The chemical problem at the surface of a small, soluble protein is that it is already comfortable in water. A binder has to displace that water, cover nonpolar atoms closely and compensate any charges it buries, all while holding its own fold. The target here is mitochondrial glutaredoxin-2 from Lophotrochozoa, and the binder is a helical minibinder of 69 residues.

The target sequence is: MNSLRTLVKCTGSSLLRVSQRNIMGSLFSSDTGSSNPELEQFVKEKINGNCVMVFSKTTCGFCRMAKETLNNAGATYEALEINNRPDAYEIQSILGKMTGSTTVPRVFINGKCIGGGSETKSLHNAGKLIPMIEDCGIKASL

The starting binder sequence is: SLSPRFVRELRDFFRREGAEEYADEFIEFLAVMEEDDDERMMYSFFRFYLTRRQARRLMRMVRRYMASR

Modelled complex:
Amino acid sequence: MNSLRTLVKCTGSSLLRVSQRNIMGSLFSSDTGSSNPELEQFVKEKINGNCVMVFSKTTCGFCRMAKETLNNAGATYEALEINNRPDAYEIQSILGKMTGSTTVPRVFINGKCIGGGSETKSLHNAGKLIPMIEDCGIKASL
Amino acid sequence: SLSPRFVRELRDFFRREGAEEYADEFIEFLAVMEEDDDERMMYSFFRFYLTRRQARRLMRMVRRYMASR
Repeated sequence: MNSLRTLVKCTGSSLLRVSQRNIMGSLFSSDTGSSNPELEQFVKEKINGNCVMVFSKTTCGFCRMAKETLNNAGATYEALEINNRPDAYEIQSILGKMTGSTTVPRVFINGKCIGGGSETKSLHNAGKLIPMIEDCGIKASL
Repeated sequence: SLSPRFVRELRDFFRREGAEEYADEFIEFLAVMEEDDDERMMYSFFRFYLTRRQARRLMRMVRRYMASR
């Protein structure tokens, strides 16, 4: 069974929420007004403009696992490495507002968040990851 | 899922190595790995947090566990 730290379908678990509540409580619901709408639009464009989009840090083991899992599935993915960006905190805050988690990796397929590294690996183990990636081609033909 | 005995062995390993702060993260990682997964992926993950010696020791523990399943 995957740990309660995983955000299945991008909703937080109660145990992970307790840990993240101390950080997210000051940011989460009261400050989500568009304090940086240009950055928010940028994040949305990355998500919607790529079949597979990963928000990542190069120093993160779960980020490496997510990328390796996507490679093993034959995916071409876009990654934004945020660890050296001055706006990294704001990007994570925007992702937290959108998905319920501020942690990396945040993985999107066809505009929908599938979770982090553990969720990506679990979907691949279950044989569900490749069909999700292939559905991008179907949507693009509209 | 990992057996309770192996989870206890993992926590003891991290405590002995002075890396107890990483134990929960490693348990989560190992719980999603399959027996036929590439050991290079596991070793790469270990090396983000552990020294070469520690990663090698942990890899031996994992190999024994996988072989006993």

Every structure and outcome described here comes from computation, and none from an assay. Each mutant is compared with the working design, the best found up to that point. Initially this is the starting binder, which has no reliably predicted position on the target.

A change is made in the binder's second helix: F29Y. The predicted outcome for binding is a decline. Tyrosine adds a polar hydroxyl to the ring, but neither version docks convincingly, so no contact can be blamed.

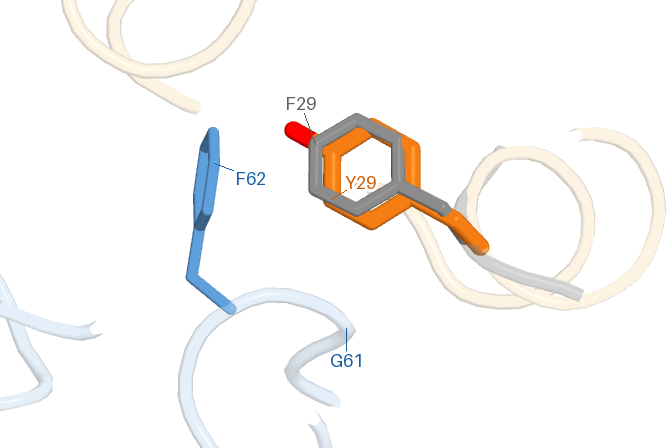
F29Y is overlaid near target G61 and F62, with the old side chain gray, the new one orange and target residues blue. Each close-up shows one of several predicted models, with close polar atoms joined by dashes; the text follows the consensus of the predictions, so the two can differ.

For the D24P mutant, we would expect weaker binding than the working design's. Proline lacks the amide hydrogen used in helical hydrogen bonding and may distort the second helix, although the placement is too uncertain to confirm a cause.

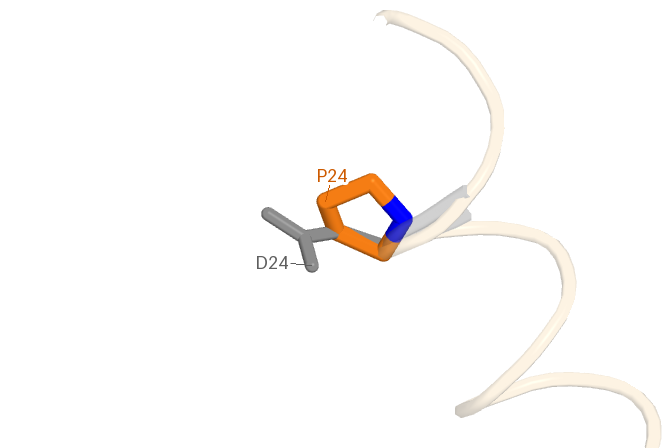
D24P is overlaid, with no target residue near enough to draw.

With V32F, predicted engagement with the target fades. The change offers more nonpolar surface on the second helix, but the binder still finds no dependable position in which to use it.

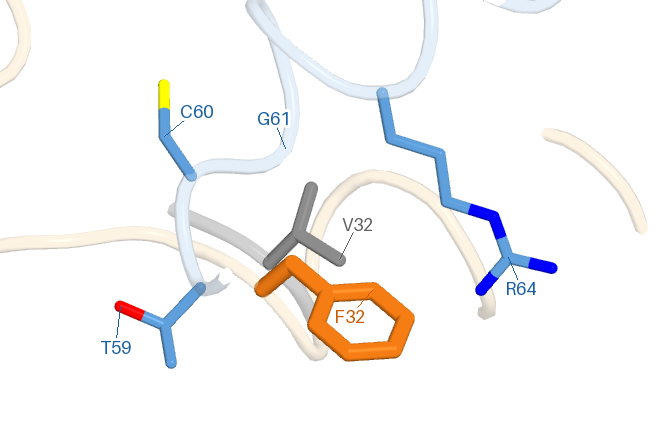
V32F is overlaid near target T59, C60, G61 and R64.

Next comes F48V, in the third helix; relative to the working design, modelled binding deteriorates. An aromatic ring gives way to a short, branched group. With both complexes poorly defined, contacts offer no explanation.

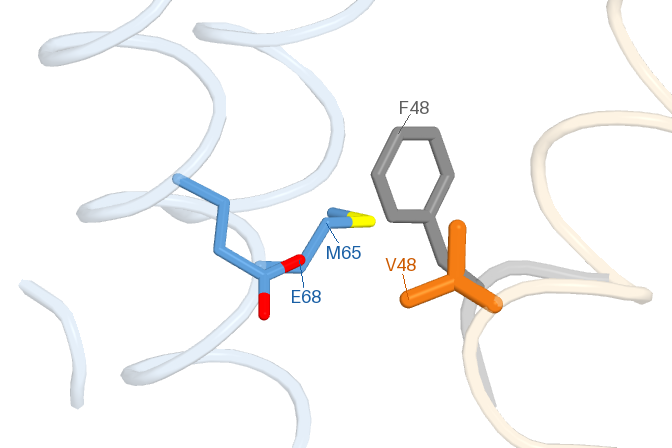
F48V is overlaid near target M65 and E68.

In a word, the prediction for E25Y is worse. The second helix trades a negative charge for an aromatic ring, and how the binder meets the target stays unresolved.

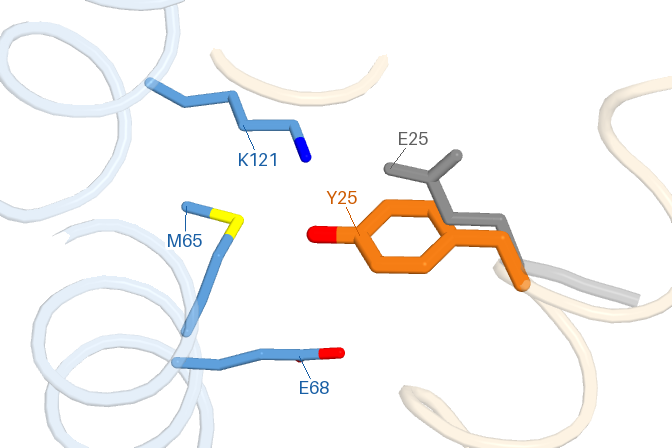
E25Y is overlaid near target M65, E68 and K121.

The change F48Q brings a computed decline in binding. Glutamine can form hydrogen bonds that phenylalanine cannot, but no trustworthy arrangement emerges to show it a partner.

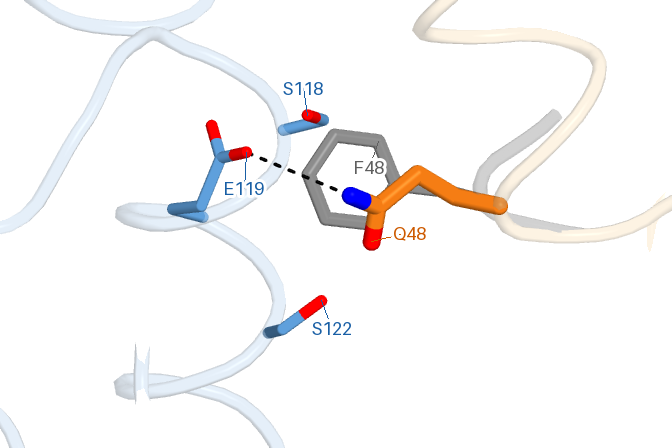
F48Q is overlaid near target S118, E119 and S122.

For F48G, binding is expected to be weaker than the working design's. Glycine removes the side chain and tends to loosen a helix. That is a possible cause, but docking remains uncertain.

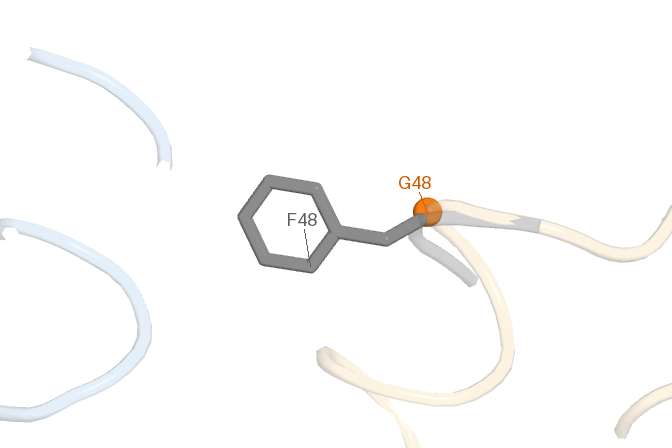
F48G is overlaid, with no target residue within drawing range.

The F29H mutant's hold on the target likely weakens. Histidine keeps a flat ring but makes it smaller and more polar, and again the model settles on no clear interface.

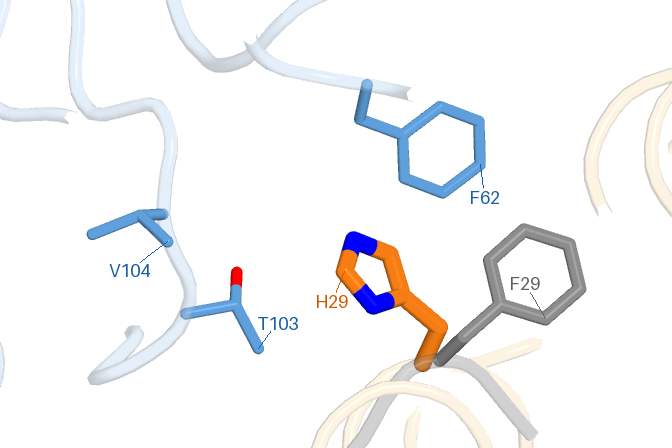
F29H is overlaid near target F62, T103 and V104.

With F29L, predicted binding falls below that of the working design. Leucine preserves nonpolar character without the ring. Since tyrosine and histidine also lose, phenylalanine may suit this position best, though there are no reliable contacts to say why.

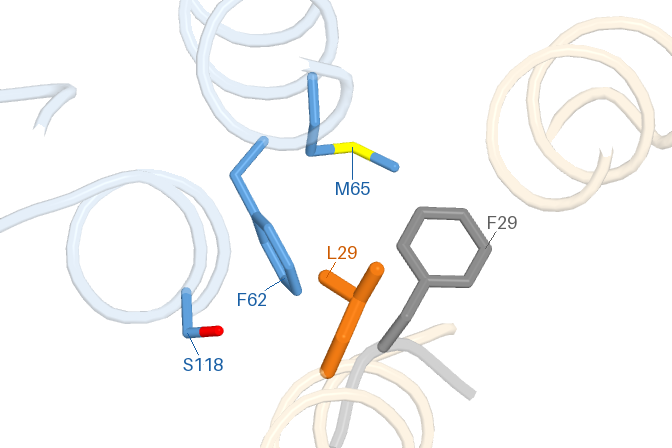
F29L is shown with target F62, M65 and S118.

The computed verdict on D37S is worse. The change removes a charge from the acidic loop between the binder's second and third helices, and the binder is still not placed with confidence. The starting sequence remains the working design.

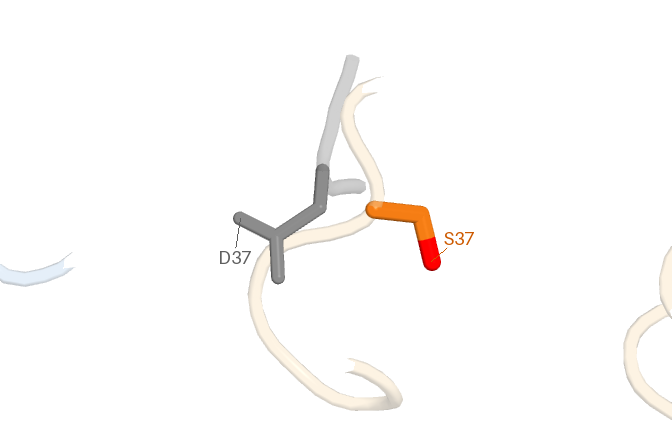
D37S is overlaid, with no target residue close enough to appear.

Another change is made in that loop: E35N. The predicted outcome for binding is a large improvement. The binder now takes up a well-defined position, yet N35 itself makes no lasting contact with the target, so the benefit is presumably indirect.

Binder residues E34 to E39 originally form an unbroken acidic run. Asparagine may ease repulsion within it, or favor a turn that presents the helices well. Removing charge cannot be the whole explanation, since D37S does that too. E35N is carried into the working design.

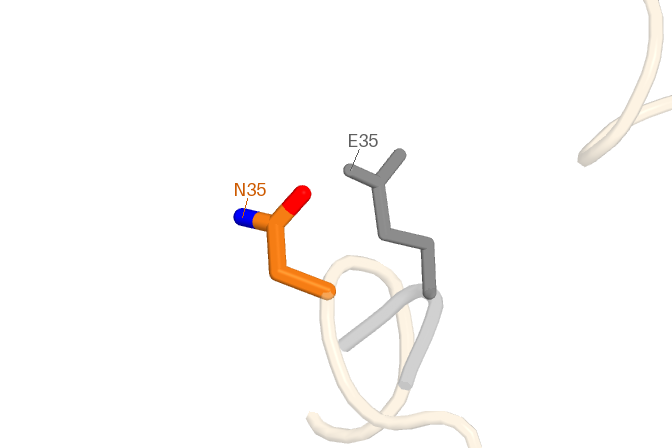
E35N is overlaid, with no target residue near enough to draw.

For Y43E, we would expect far weaker binding than the working design's. Y43, in the binder's third helix, has no persistent contact with the target, yet glutamate here leaves the complex ill-defined again. Perhaps the ring supports the binder's own fold, or the extra negative charge is unwelcome so near the acidic loop. A residue can matter without touching the target.

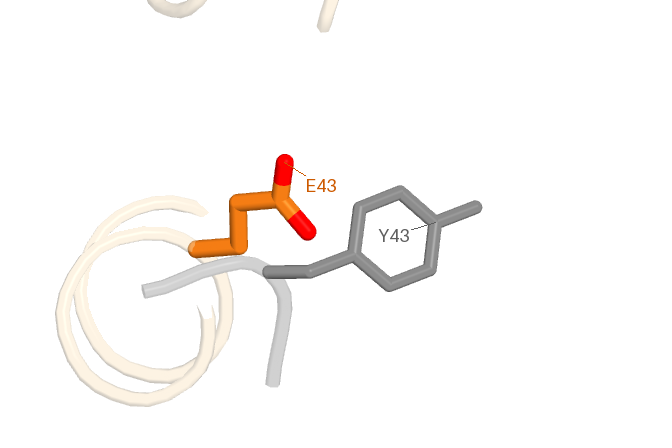
Y43E is shown, with no target residue within drawing range.

When V32F is made in the E35N background, predicted engagement with the target strengthens. Valine reaches only target S118, whereas phenylalanine lies against M65 and K121 as well. Methionine and the hydrocarbon stem of lysine are both good partners for a ring, and the gain probably comes from covering them. Elsewhere, binder M33 loses its packing with target K121, and binder M41 with target T69.

The same change loses in the starting sequence, which suggests that the ring pays only when the rest of the binder holds it in place. V32F joins the working design.

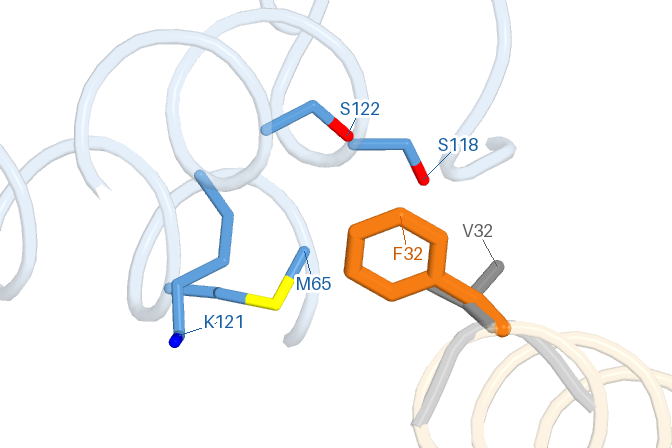
V32F is overlaid near target M65, S118, K121 and S122.

Next comes D36P, in the binder's loop; relative to the working design, modelled binding deteriorates sharply. D36 forms a salt bridge with target K121 and a hydrogen bond to target N125. Proline's side chain can do neither, and the mutant has no dependable docking position. The lost polar pairing is a likely cause, though proline may also force the loop into an unsuitable shape.

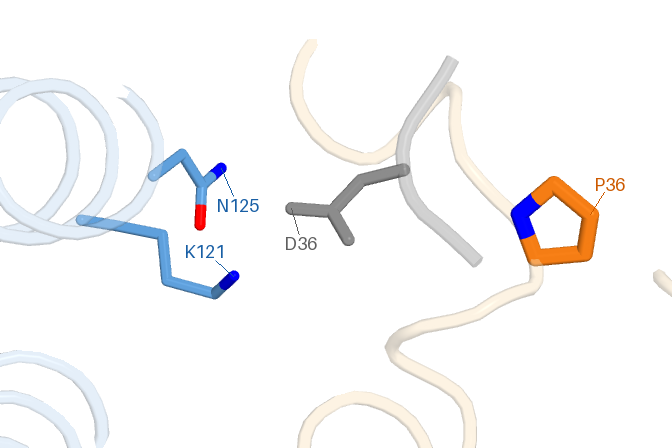
D36P is overlaid near target K121 and N125.

In brief, the prediction for M41F is much worse. M41, in the binder's third helix, rests against target M65, E68 and K121, and phenylalanine touches the same residues. The identity of the neighbors therefore does not explain the loss. Plausibly, a flexible methionine conforms to a space that a broad, rigid ring fits poorly.

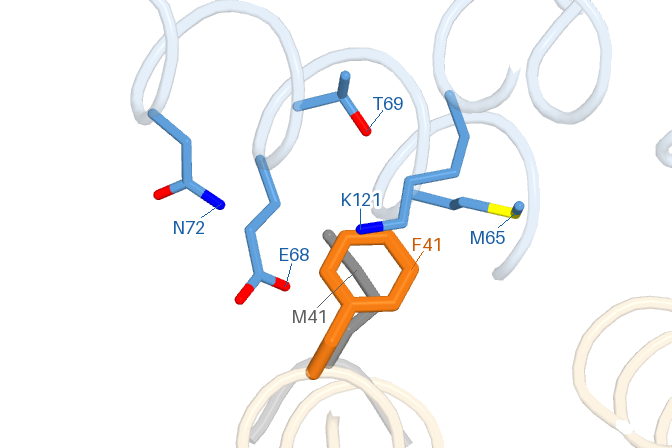
M41F is shown with target M65, E68, T69, N72 and K121.

The change F48V is now made alongside E35N and V32F. The predicted outcome for binding is an improvement. Valine packs against target T59, C60, G61 and R64, just as phenylalanine does, and the differences appear elsewhere. Binder Y49 gains contact with target C60, and binder M33 regains target K121, while binder E28 gives up hydrogen bonds to target T11 and the backbone of G12.

Glycine has no side chain, so the target's backbone lies exposed at G61, and a compact group may let the binder settle closer there. This inference holds only for the present background, since valine, glutamine and glycine all lose in the starting sequence. F48V is kept in the working design.

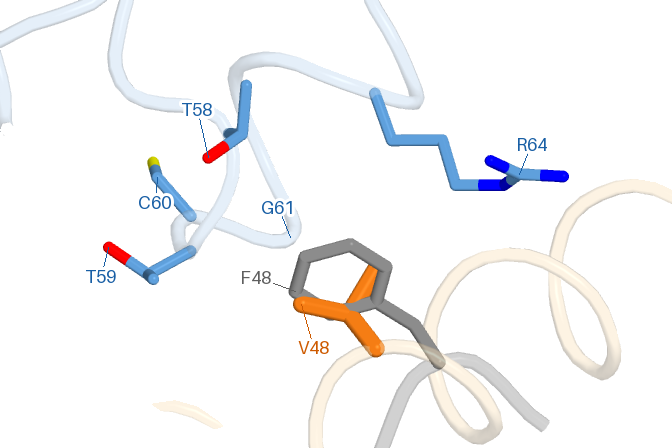
F48V is shown with target T58, T59, C60, G61 and R64.

For M41R, binding is expected to be far weaker than the working design's. Methionine's contacts with target M65, E68 and K121 give way to a complex that cannot be reliably placed. Arginine might in principle pair with E68, but it would also bring a bulky positive group toward K121 and the nonpolar M65. Taken with M41F, this suggests a site suited to a slender, uncharged side chain.

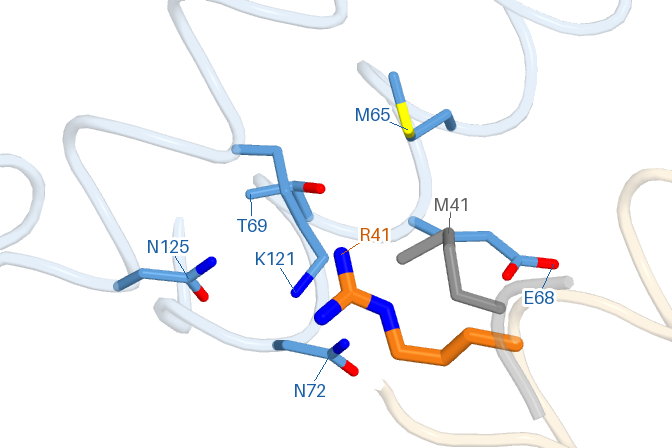
M41R is overlaid near target M65, E68, T69, N72, K121 and N125.

With S44D, predicted engagement with the target stays about the same. S44, in the binder's third helix, hydrogen-bonds to target R64 and E68. Aspartate packs against both and forms a salt bridge with R64, but it also sits close to the negative E68. Attraction and repulsion may roughly cancel, whereas a neutral hydroxyl can serve either partner. The working design keeps serine.

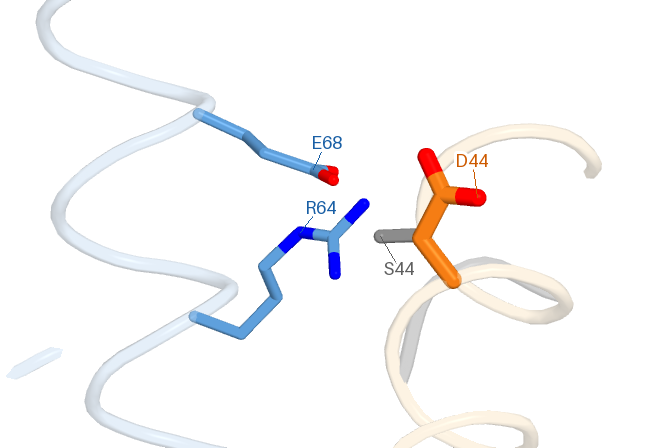
S44D is shown with target R64 and E68.

The best design overall carries E35N, V32F and F48V. It has a confidently modelled interface and is predicted to bind far better than the starting binder.

Its sequence is: SLSPRFVRELRDFFRREGAEEYADEFIEFLAFMENDDDERMMYSFFRVYLTRRQARRLMRMVRRYMASR

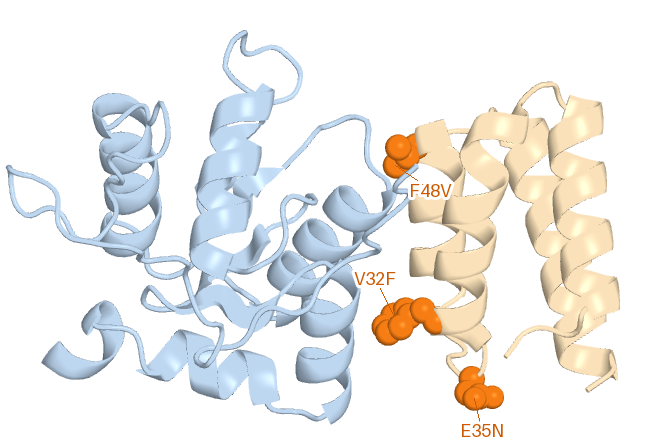
The whole final complex is shown with the target pale blue, the binder pale orange and the changed side chains as orange spheres.

What the predictions favor against this target is a closely fitted nonpolar center with well-matched polar groups around it. Target F62 is covered by binder E25, E28, F29 and F45, and target M65 by binder F29, F32 and M41. Binder Y49 packs against target C60 and G61 and hydrogen-bonds to the G61 backbone. Once the binder is well placed, the preferred side chains are an aromatic ring at 32, a flexible methionine at 41 and a compact valine at 48. Phenylalanine is the best residue tried at 29, though that comparison rests on uncertain structures.

Among the polar positions, the models favor aspartate at binder 36, facing target K121 and N125. Binder D38 also forms a salt bridge with K121, and binder M33 packs against it. At binder 44, between target R64 and E68, a small neutral hydroxyl does as well as a carboxylate. Away from direct contact, asparagine at 35 and tyrosine at 43 appear to support the whole arrangement.

The predictions argue against proline at binder 24 or 36, a rigid ring or positive charge at 41, and glutamate at 43. They also caution against dismissing a change tested only in a poorly docked binder, since its effect can reverse once the interface is established.